The site on glutaredoxin considered here poses a problem of mixed chemistry. Nonpolar and aromatic side chains lie among polar loop residues, so a binder must cover the hydrophobic surface while compensating for any hydrogen bonds to water that it displaces. The starting design is a minibinder of 67 residues. All structures and binding effects described here are computed predictions, not experimental measurements.

Target sequence: MSSTQPEIIIYATKTCPFCTMAKSLLDGKGLTYDVIDVGTDRSMWQELQEKTGRNTVPQVFVGEQHIGGFDDLSAADRSGELDQILAK

Starting binder sequence: DLVIFRAPPSALRFIKNWYVRFYRDEGYRVTARRRGNTAYIYVDGEVEVIIEYDEDEGVYYVYVREN

Predicted structure:
Amino acid sequence: MSSTQPEIIIYATKTCPFCTMAKSLLDGKGLTYDVIDVGTDRSMWQELQEKTGRNTVPQVFVGEQHIGGFDDLSAADRSGELDQILAK
Amino acid sequence: DLVIFRAPPSALRFIKNWYVRFYRDEGYRVTARRRGNTAYIYVDGEVEVIIEYDEDEGVYYVYVREN
Repeated sequence: MSSTQPEIIIYATKTCPFCTMAKSLLDGKGLTYDVIDVGTDRSMWQELQEKTGRNTVPQVFVGEQHIGGFDDLSAADRSGELDQILAK
Repeated sequence: DLVIFRAPPSALRFIKNWYVRFYRDEGYRVTARRRGNTAYIYVDGEVEVIIEYDEDEGVYYVYVREN
């Protein structure tokens, strides 16, 4: 069996409505993901800034590809690009 | 620590209501006040969320205190 999804990582906090929406989008597509809670781990917040140049959440990664925040994730889903990235 | 995100003007009411519900579900007393183009959400008398309009970018910046 070789039909595993790529690793999905969301940098998020518990107090962010768009983080909740990003999780809901992935849940609705039946995808699994790991959450890095930057509100409880300052080193993860620094890692996010170093990787993306961003100081905002959420930030979504599929494998090594940075998708972006919720609006980027939503747009990628609507366009079919997210499904193409997941199929790699 | 301070969490920051950006929101379009159309999402202002959604964001405000979301934080009021979020903190009230945690058992806190929550009030909201507006001063000019800035909204403040108080949790047990302390400001925890600031929603500030940026005229140059045409969006709100939402600042959330995380503990």

In the starting model, the binder's first strand and helix cover target residues Thr15, Cys16, Pro17, Phe18 and Met21, while its N-terminal loop reaches target Thr13 and Arg42. Each variant is built on, and compared with, the best design so far, called the template. Replaced residues always belong to the binder, and the residues they contact belong to the target.

## Variant 1: positions 3, 7 and 19

This variant has serine in place of Val3, tryptophan in place of Ala7 and aspartate in place of Tyr19. In the template, Val3 rests on Thr13, Ala7 meets Phe18, and Tyr19 lies against Thr15 and Pro17 while hydrogen-bonding to the Thr15 backbone.

The combination is predicted to be damaging. No reliable binding pose emerges, perhaps because aspartate can reproduce neither the packing of tyrosine nor its donated hydrogen bond, although the other replacements may contribute.

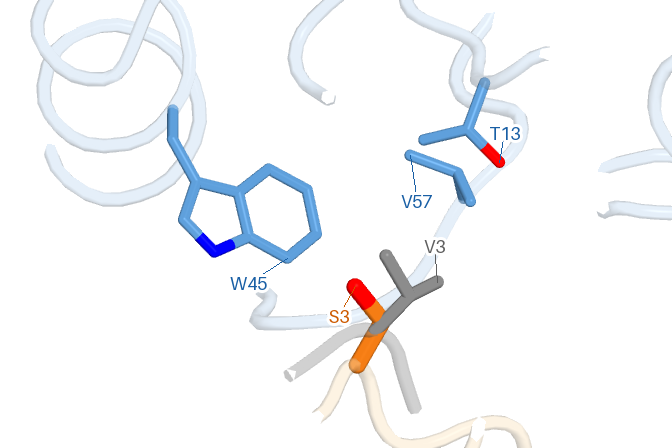
Serine (orange) in place of Val3 (gray), overlaid on the template's pose, with target Thr13, Trp45 and Val57 (blue). Each close-up shows one of several predicted models, with close polar atoms joined by dashes; the description keeps to bonds found in a majority of the models.

## Variant 2: positions 3, 14 and 64

The replacements are isoleucine in place of Val3, tryptophan in place of Phe14 and leucine in place of Val64. Val3 contacts Thr13, the helical Phe14 covers Pro17 and Met21, and Val64, on the fifth strand, grazes Thr15.

These changes are predicted to be tolerated, with no clear gain, so the template stays. Trp14 adds Phe18 to its partners and Leu64 settles against Thr15, but Ile3 only brushes Trp45. Binder Glu66 trades Thr15 for a salt bridge with target Arg42, which binder Asp1 leaves. Gains and losses plausibly cancel.

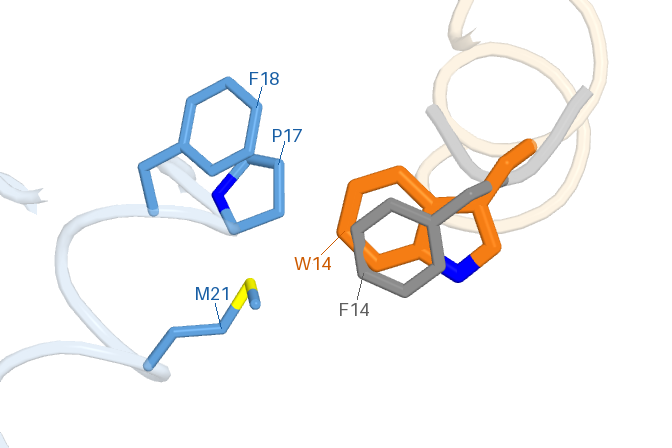
Tryptophan in place of Phe14, with target Pro17, Phe18 and Met21.

## Variant 3: positions 3, 18 and 19

Leucine stands in place of Val3, which touches Thr13, and methionine in place of both Trp18 and Tyr19, helical residues that together cover Thr15, Cys16 and Pro17.

The result is predicted to be damaging, and the binder cannot be placed with confidence. Methionine keeps the helix hydrophobic, so ring shape or the tyrosine hydrogen bond may be what is missing.

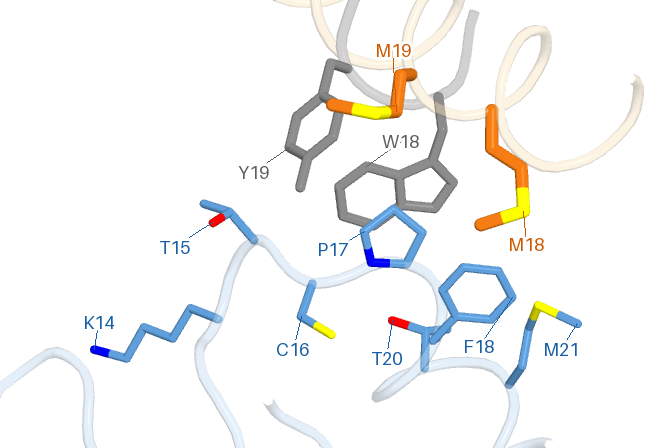
Methionine in place of Trp18 and Tyr19, with target Thr15, Cys16, Pro17 and their neighbours.

## Variant 4: positions 2, 18 and 66

Here phenylalanine appears in place of Leu2, glutamine in place of Trp18 and asparagine in place of Glu66. Leu2 skims Trp45, Trp18 spans Thr15 to Pro17, and the loop residue Glu66 hydrogen-bonds to Thr15.

This set is predicted to be damaging and leaves the pose uncertain. Polar glutamine is probably a poor substitute for the broad indole ring, though its effect is not isolated.

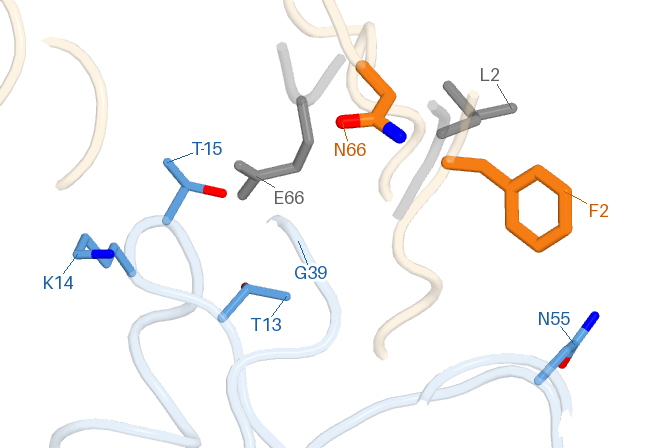
Asparagine in place of Glu66 and phenylalanine in place of Leu2, overlaid on the template's pose, with target Thr13, Thr15 and Asn55.

## Variant 5: positions 2, 4 and 23

The binder takes lysine in place of Leu2, phenylalanine in place of Ile4 and phenylalanine in place of Tyr23. The old contacts are all marginal: Leu2 with Trp45, Ile4 with the loop from Asn55 to Val57, and the helical Tyr23 with Thr15.

The variant is predicted to be advantageous and becomes the template. Phe4 lies against Thr56 and forms a main-chain hydrogen bond with Val57, whereas Lys2 and Phe23 make no lasting contact. Binder Arg6 gains salt bridges to Asp71 and Asp72, and binder Val3 moves from Thr13 to Cys16. Anchoring the N-terminal loop appears to outweigh the loss of binder Asp1's contact with Arg42 and binder Glu66's hydrogen bond to Thr15.

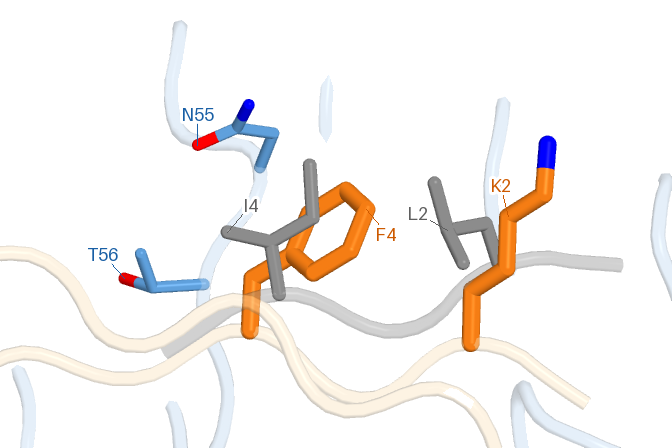
Phenylalanine in place of Ile4 and lysine in place of Leu2, with target Asn55 and Thr56.

## Variant 6: positions 1, 4 and 14

This variant carries threonine in place of Asp1, tyrosine in place of Phe4 and leucine in place of Phe14. Asp1 lightly touches Thr15 and Gly39, Phe4 engages Thr56 and Val57, and Phe14 covers Pro17, Phe18 and Met21.

Together the replacements are predicted to be damaging, and no dependable pose is found. The added hydroxyl may be hard to accommodate, or leucine may cover the target helix less fully than a ring.

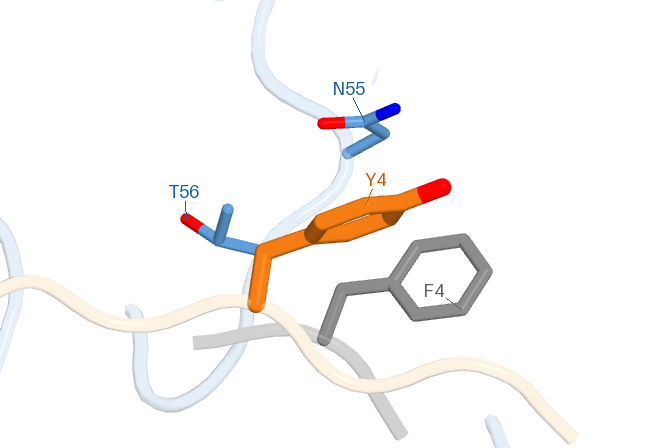
Tyrosine in place of Phe4, with target Asn55 and Thr56.

## Variant 7: positions 3, 5 and 6

Proline is introduced in place of Val3, methionine in place of Phe5 and lysine in place of Arg6. Val3 touches Cys16. On the first strand, Phe5 meets Pro17 and Phe18, and Arg6 pairs with Asp71 and Asp72 but sits near the like charge of Arg54.

The combination is predicted to be strongly advantageous and is carried forward as the template. Pro3 nestles among Thr13, Val38, Trp45 and Val57, Met5 reaches Cys16, Pro17, Phe18 and Val57, and Lys6 rests on Thr56. New backbone hydrogen bonds join binder Asp1 to Trp45 and binder Phe4 to Asn55. Proline may stiffen the loop in a complementary shape while flexible methionine fills the adjoining space. The salt bridges appear dispensable in this setting.

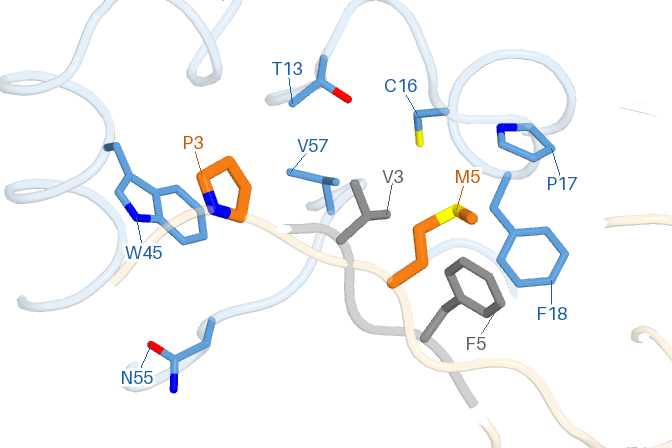
Proline in place of Val3 and methionine in place of Phe5, with the old binder overlaid on the new pose beside target Thr13, Cys16, Trp45 and Val57.

## Variant 8: positions 3, 4 and 22

The replacements are isoleucine in place of Pro3, valine in place of Phe4 and leucine in place of Phe22. Pro3 occupies the patch around Val38 and Trp45, Phe4 runs along Asn55 to Val57, and the helical Phe22 touches Thr15.

The effect is predicted to be severely damaging. Ile3 merely grazes Trp45 and Asn55, Val4 shifts to Cys16 while keeping the Val57 bond, and binder Asp1 loses its bond to Trp45. Since Leu22 still meets Thr15, the loop is the likelier cause.

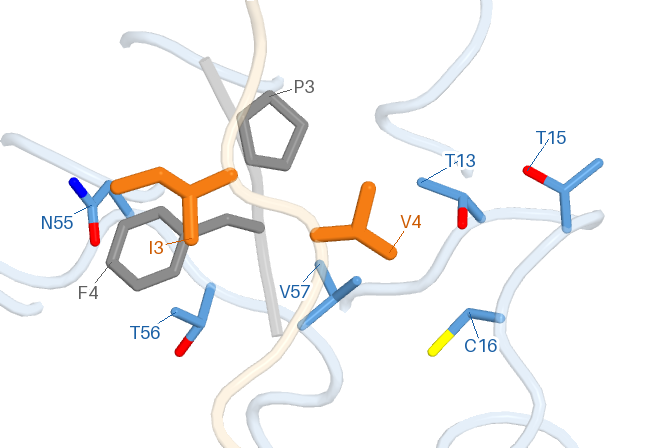
Isoleucine in place of Pro3 and valine in place of Phe4, with the old binder overlaid on the new pose beside target Cys16, Asn55, Thr56 and Val57.

## Variant 9: positions 4, 14 and 19

Serine stands in place of Phe4, glutamine in place of Phe14 and serine in place of Tyr19. The old rings cover, respectively, Asn55 and Thr56, Pro17 and Met21, and Thr15 and Pro17.

This is predicted to be highly damaging, with no credible pose. Smaller polar side chains presumably remove packing from both the loop and the helix at once.

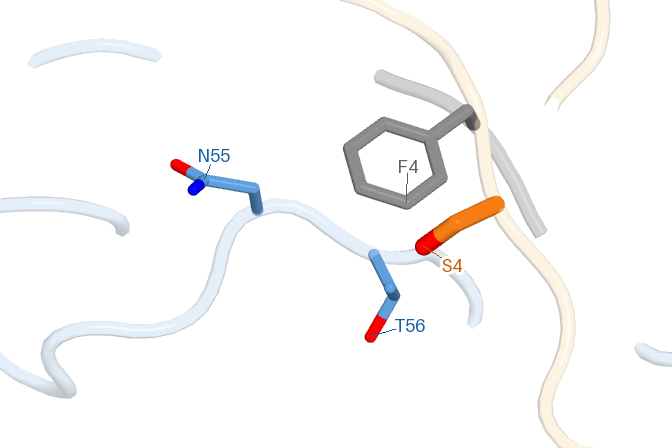
Serine in place of Phe4, overlaid on the template's pose, with target Asn55 and Thr56.

## Variant 10: positions 3, 7 and 14

The binder receives leucine in place of Pro3, methionine in place of Ala7 and tyrosine in place of Phe14. Pro3 contacts Thr13, Val38, Trp45 and Val57, Ala7 adjoins Phe18, and Phe14 covers Pro17 and Met21.

The variant is predicted to be strongly damaging, and its placement is unresolved. Each new side chain is larger, so crowding is possible, as is a loss of loop rigidity.

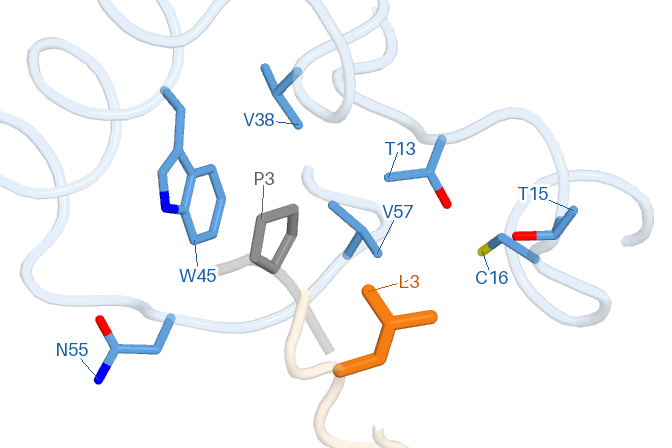
Leucine in place of Pro3, overlaid on the template's pose, with target Thr13, Val38, Trp45 and Val57.

## Variant 11: positions 2, 4 and 6

Leucine in place of Lys2, isoleucine in place of Phe4 and arginine in place of Lys6 all restore starting residues. Lys2 skims Arg42, Trp45 and Asn55, Phe4 lies along Asn55 to Val57, and Lys6 contacts Thr56.

The reversion is predicted to be severely damaging. Ile4 keeps the Val57 bond but leaves Asn55 and Thr56 for Trp45, and Leu2 and Arg6 make only glancing contacts. Binder Pro3 loses Thr13 and Val38, and binder Asp1 its bond to Trp45, suggesting that the proline's fit depends on its neighbours.

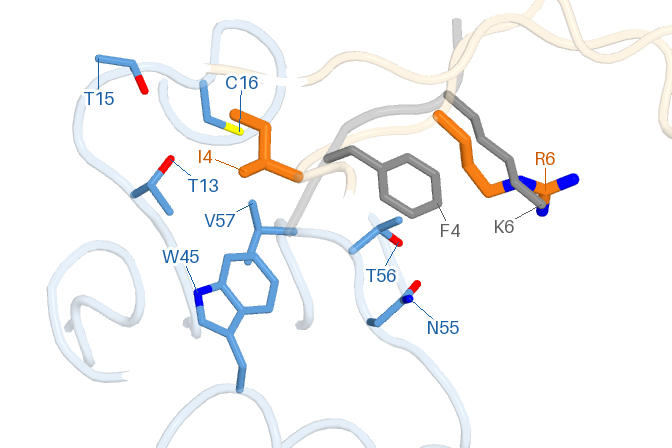
Isoleucine in place of Phe4 and arginine in place of Lys6, with target Trp45, Asn55, Thr56 and Val57.

## Variant 12: positions 2, 3 and 4

This variant has leucine in place of Lys2 and isoleucine in place of both Pro3 and Phe4. Lys2 is at the fringe of the interface, Pro3 sits against the Trp45 patch, and Phe4 follows Asn55 to Val57.

These replacements are predicted to be highly damaging. Ile4 retains the partners of phenylalanine, but Ile3 keeps only Thr13, Leu2 has no stable contact, and binder Asp1 loses its bond to Trp45. The pattern points to the missing proline without proving it responsible.

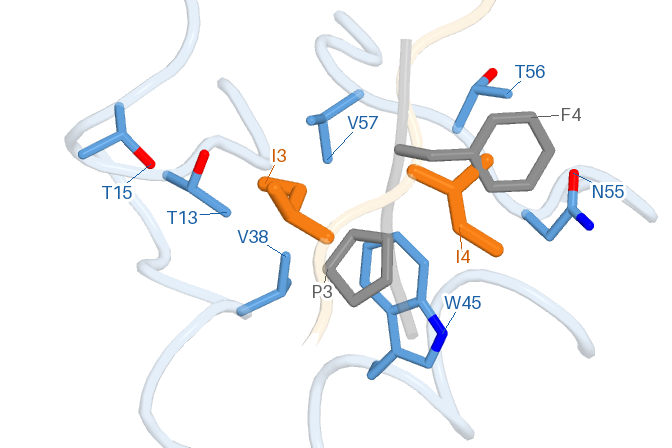
Isoleucine in place of Pro3 and Phe4, with target Thr13, Val38, Trp45 and Asn55 to Val57.

## Variant 13: positions 3, 4 and 18

Methionine appears in place of Pro3, glutamine in place of Phe4 and valine in place of Trp18. The old loop residues engage the Trp45 patch and Asn55 to Val57, while Trp18 covers Thr15 to Pro17.

The outcome is predicted to be strongly damaging. No trustworthy pose results, possibly because a looser loop is combined with a helical side chain too short to cover the same surface.

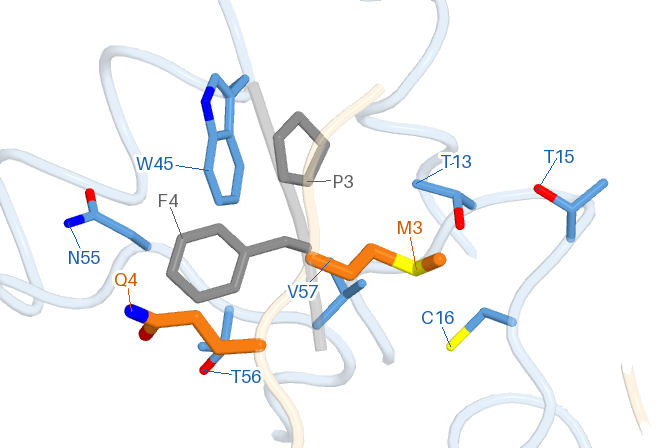
Methionine in place of Pro3 and glutamine in place of Phe4, overlaid on the template's pose, with target Thr13, Trp45 and Asn55 to Val57.

## Variant 14: positions 4, 5 and 15

The changes are isoleucine in place of Phe4, phenylalanine in place of Met5 and valine in place of Ile15. Phe4 lies on Asn55 and Thr56, Met5 spans Cys16, Pro17, Phe18 and Val57, and the helical Ile15 meets Pro17 and Phe18.

This set is predicted to be severely damaging. Ile4 keeps only its backbone bond to Val57, Phe5 misses Val57, and Val15 scarcely reaches Phe18. Binder Pro3 loses Thr13 and Val38, and binder Asp1 its bond to Trp45, which suggests that the whole loop is less well seated.

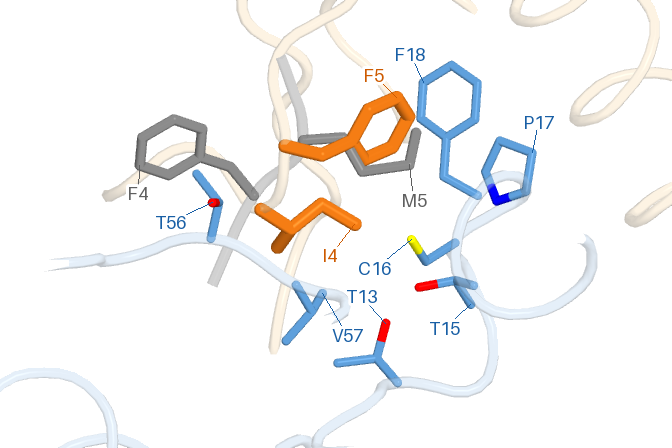
Phenylalanine in place of Met5 and isoleucine in place of Phe4, with target Cys16, Pro17, Phe18, Thr56 and Val57.

## Variant 15: positions 8, 22 and 50

Asparagine stands in place of Pro8, leucine in place of Phe22 and valine in place of Ile50. The loop residue Pro8 brushes Phe18, Phe22 rests on Thr15, and Ile50, on the fourth strand, has no persistent target contact.

The combination is predicted to be highly damaging, without a reliable pose. The modest contacts involved do not explain so large an effect; the binder's own fold may be disturbed.

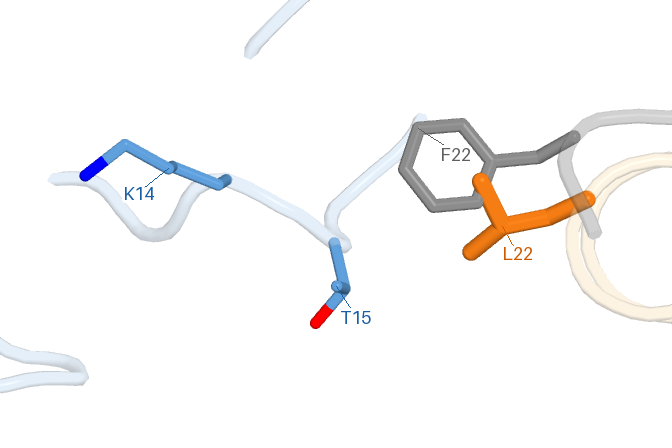
Leucine in place of Phe22, with target Lys14 and Thr15.

## Variant 16: positions 11, 15 and 28

The binder takes methionine in place of Ala11, valine in place of Ile15 and lysine in place of Tyr28. Ile15 contacts Pro17 and Phe18. Of the loop residues, Ala11 only grazes Phe18, and Tyr28 has no regular partner on the target.

The variant is predicted to be advantageous and becomes the template. Met11 extends over Phe18 and Met21, Val15 retains Phe18, and Lys28 forms no lasting contact. Added cover of the hydrophobic target helix is the likeliest reason, although no variant tests Met11 alone.

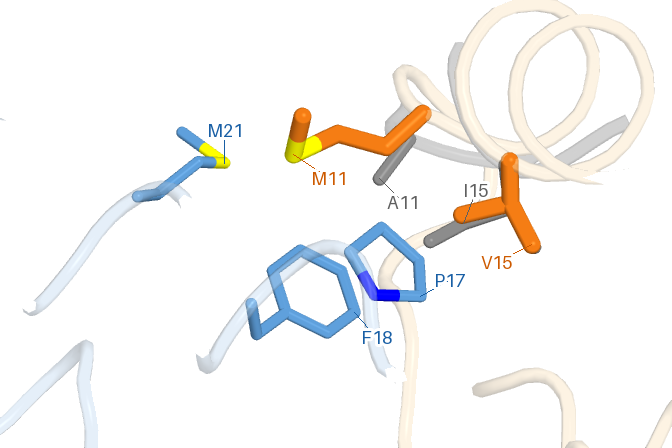
Valine in place of Ile15 and methionine in place of Ala11, with target Pro17, Phe18 and Met21.

## Requirements of the site

The best design overall is variant 16, which also carries the replacements of variants 5 and 7. It is predicted to be far better than the starting design, and its interface is modelled with confidence.

Final binder sequence: DKPFMKAPPSMLRFVKNWYVRFFRDEGKRVTARRRGNTAYIYVDGEVEVIIEYDEDEGVYYVYVREN

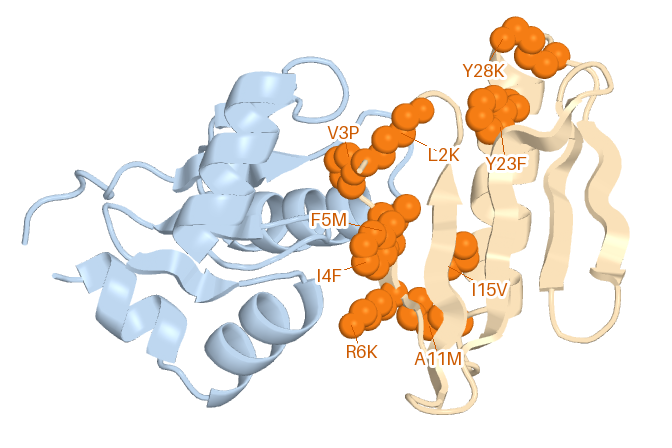
The final complex, with the target in pale blue, the binder in pale orange and side chains that differ from the start as orange spheres.

The predictions favor a binder that engages adjoining surfaces with its N-terminal segment and its helix. In the former, they favor proline at position 3 against target Thr13, Val38, Trp45 and Val57; phenylalanine at position 4, with its backbone paired to target Asn55 and Val57; and flexible, nonpolar methionine at position 5, bridging the target helix and Val57. Binder Lys6 rests on target Thr56, and binder Asp1 now hydrogen-bonds to target Gln49.

On the binder helix, the predictions favor aromatic residues at positions 14, 18, 19 and 22, with Tyr19 bonding to the backbone of target Thr15. Target Phe18 is well covered by nonpolar side chains: small at binder position 7, long at 11 and branched at 15. The models disfavor small or polar substitutes for the interface rings, and open-chain hydrophobic residues in place of Pro3 or Phe4. Because replacements always come in groups, these preferences are inferences, but together they favor complementary shape and backbone pairing over hydrophobic bulk alone.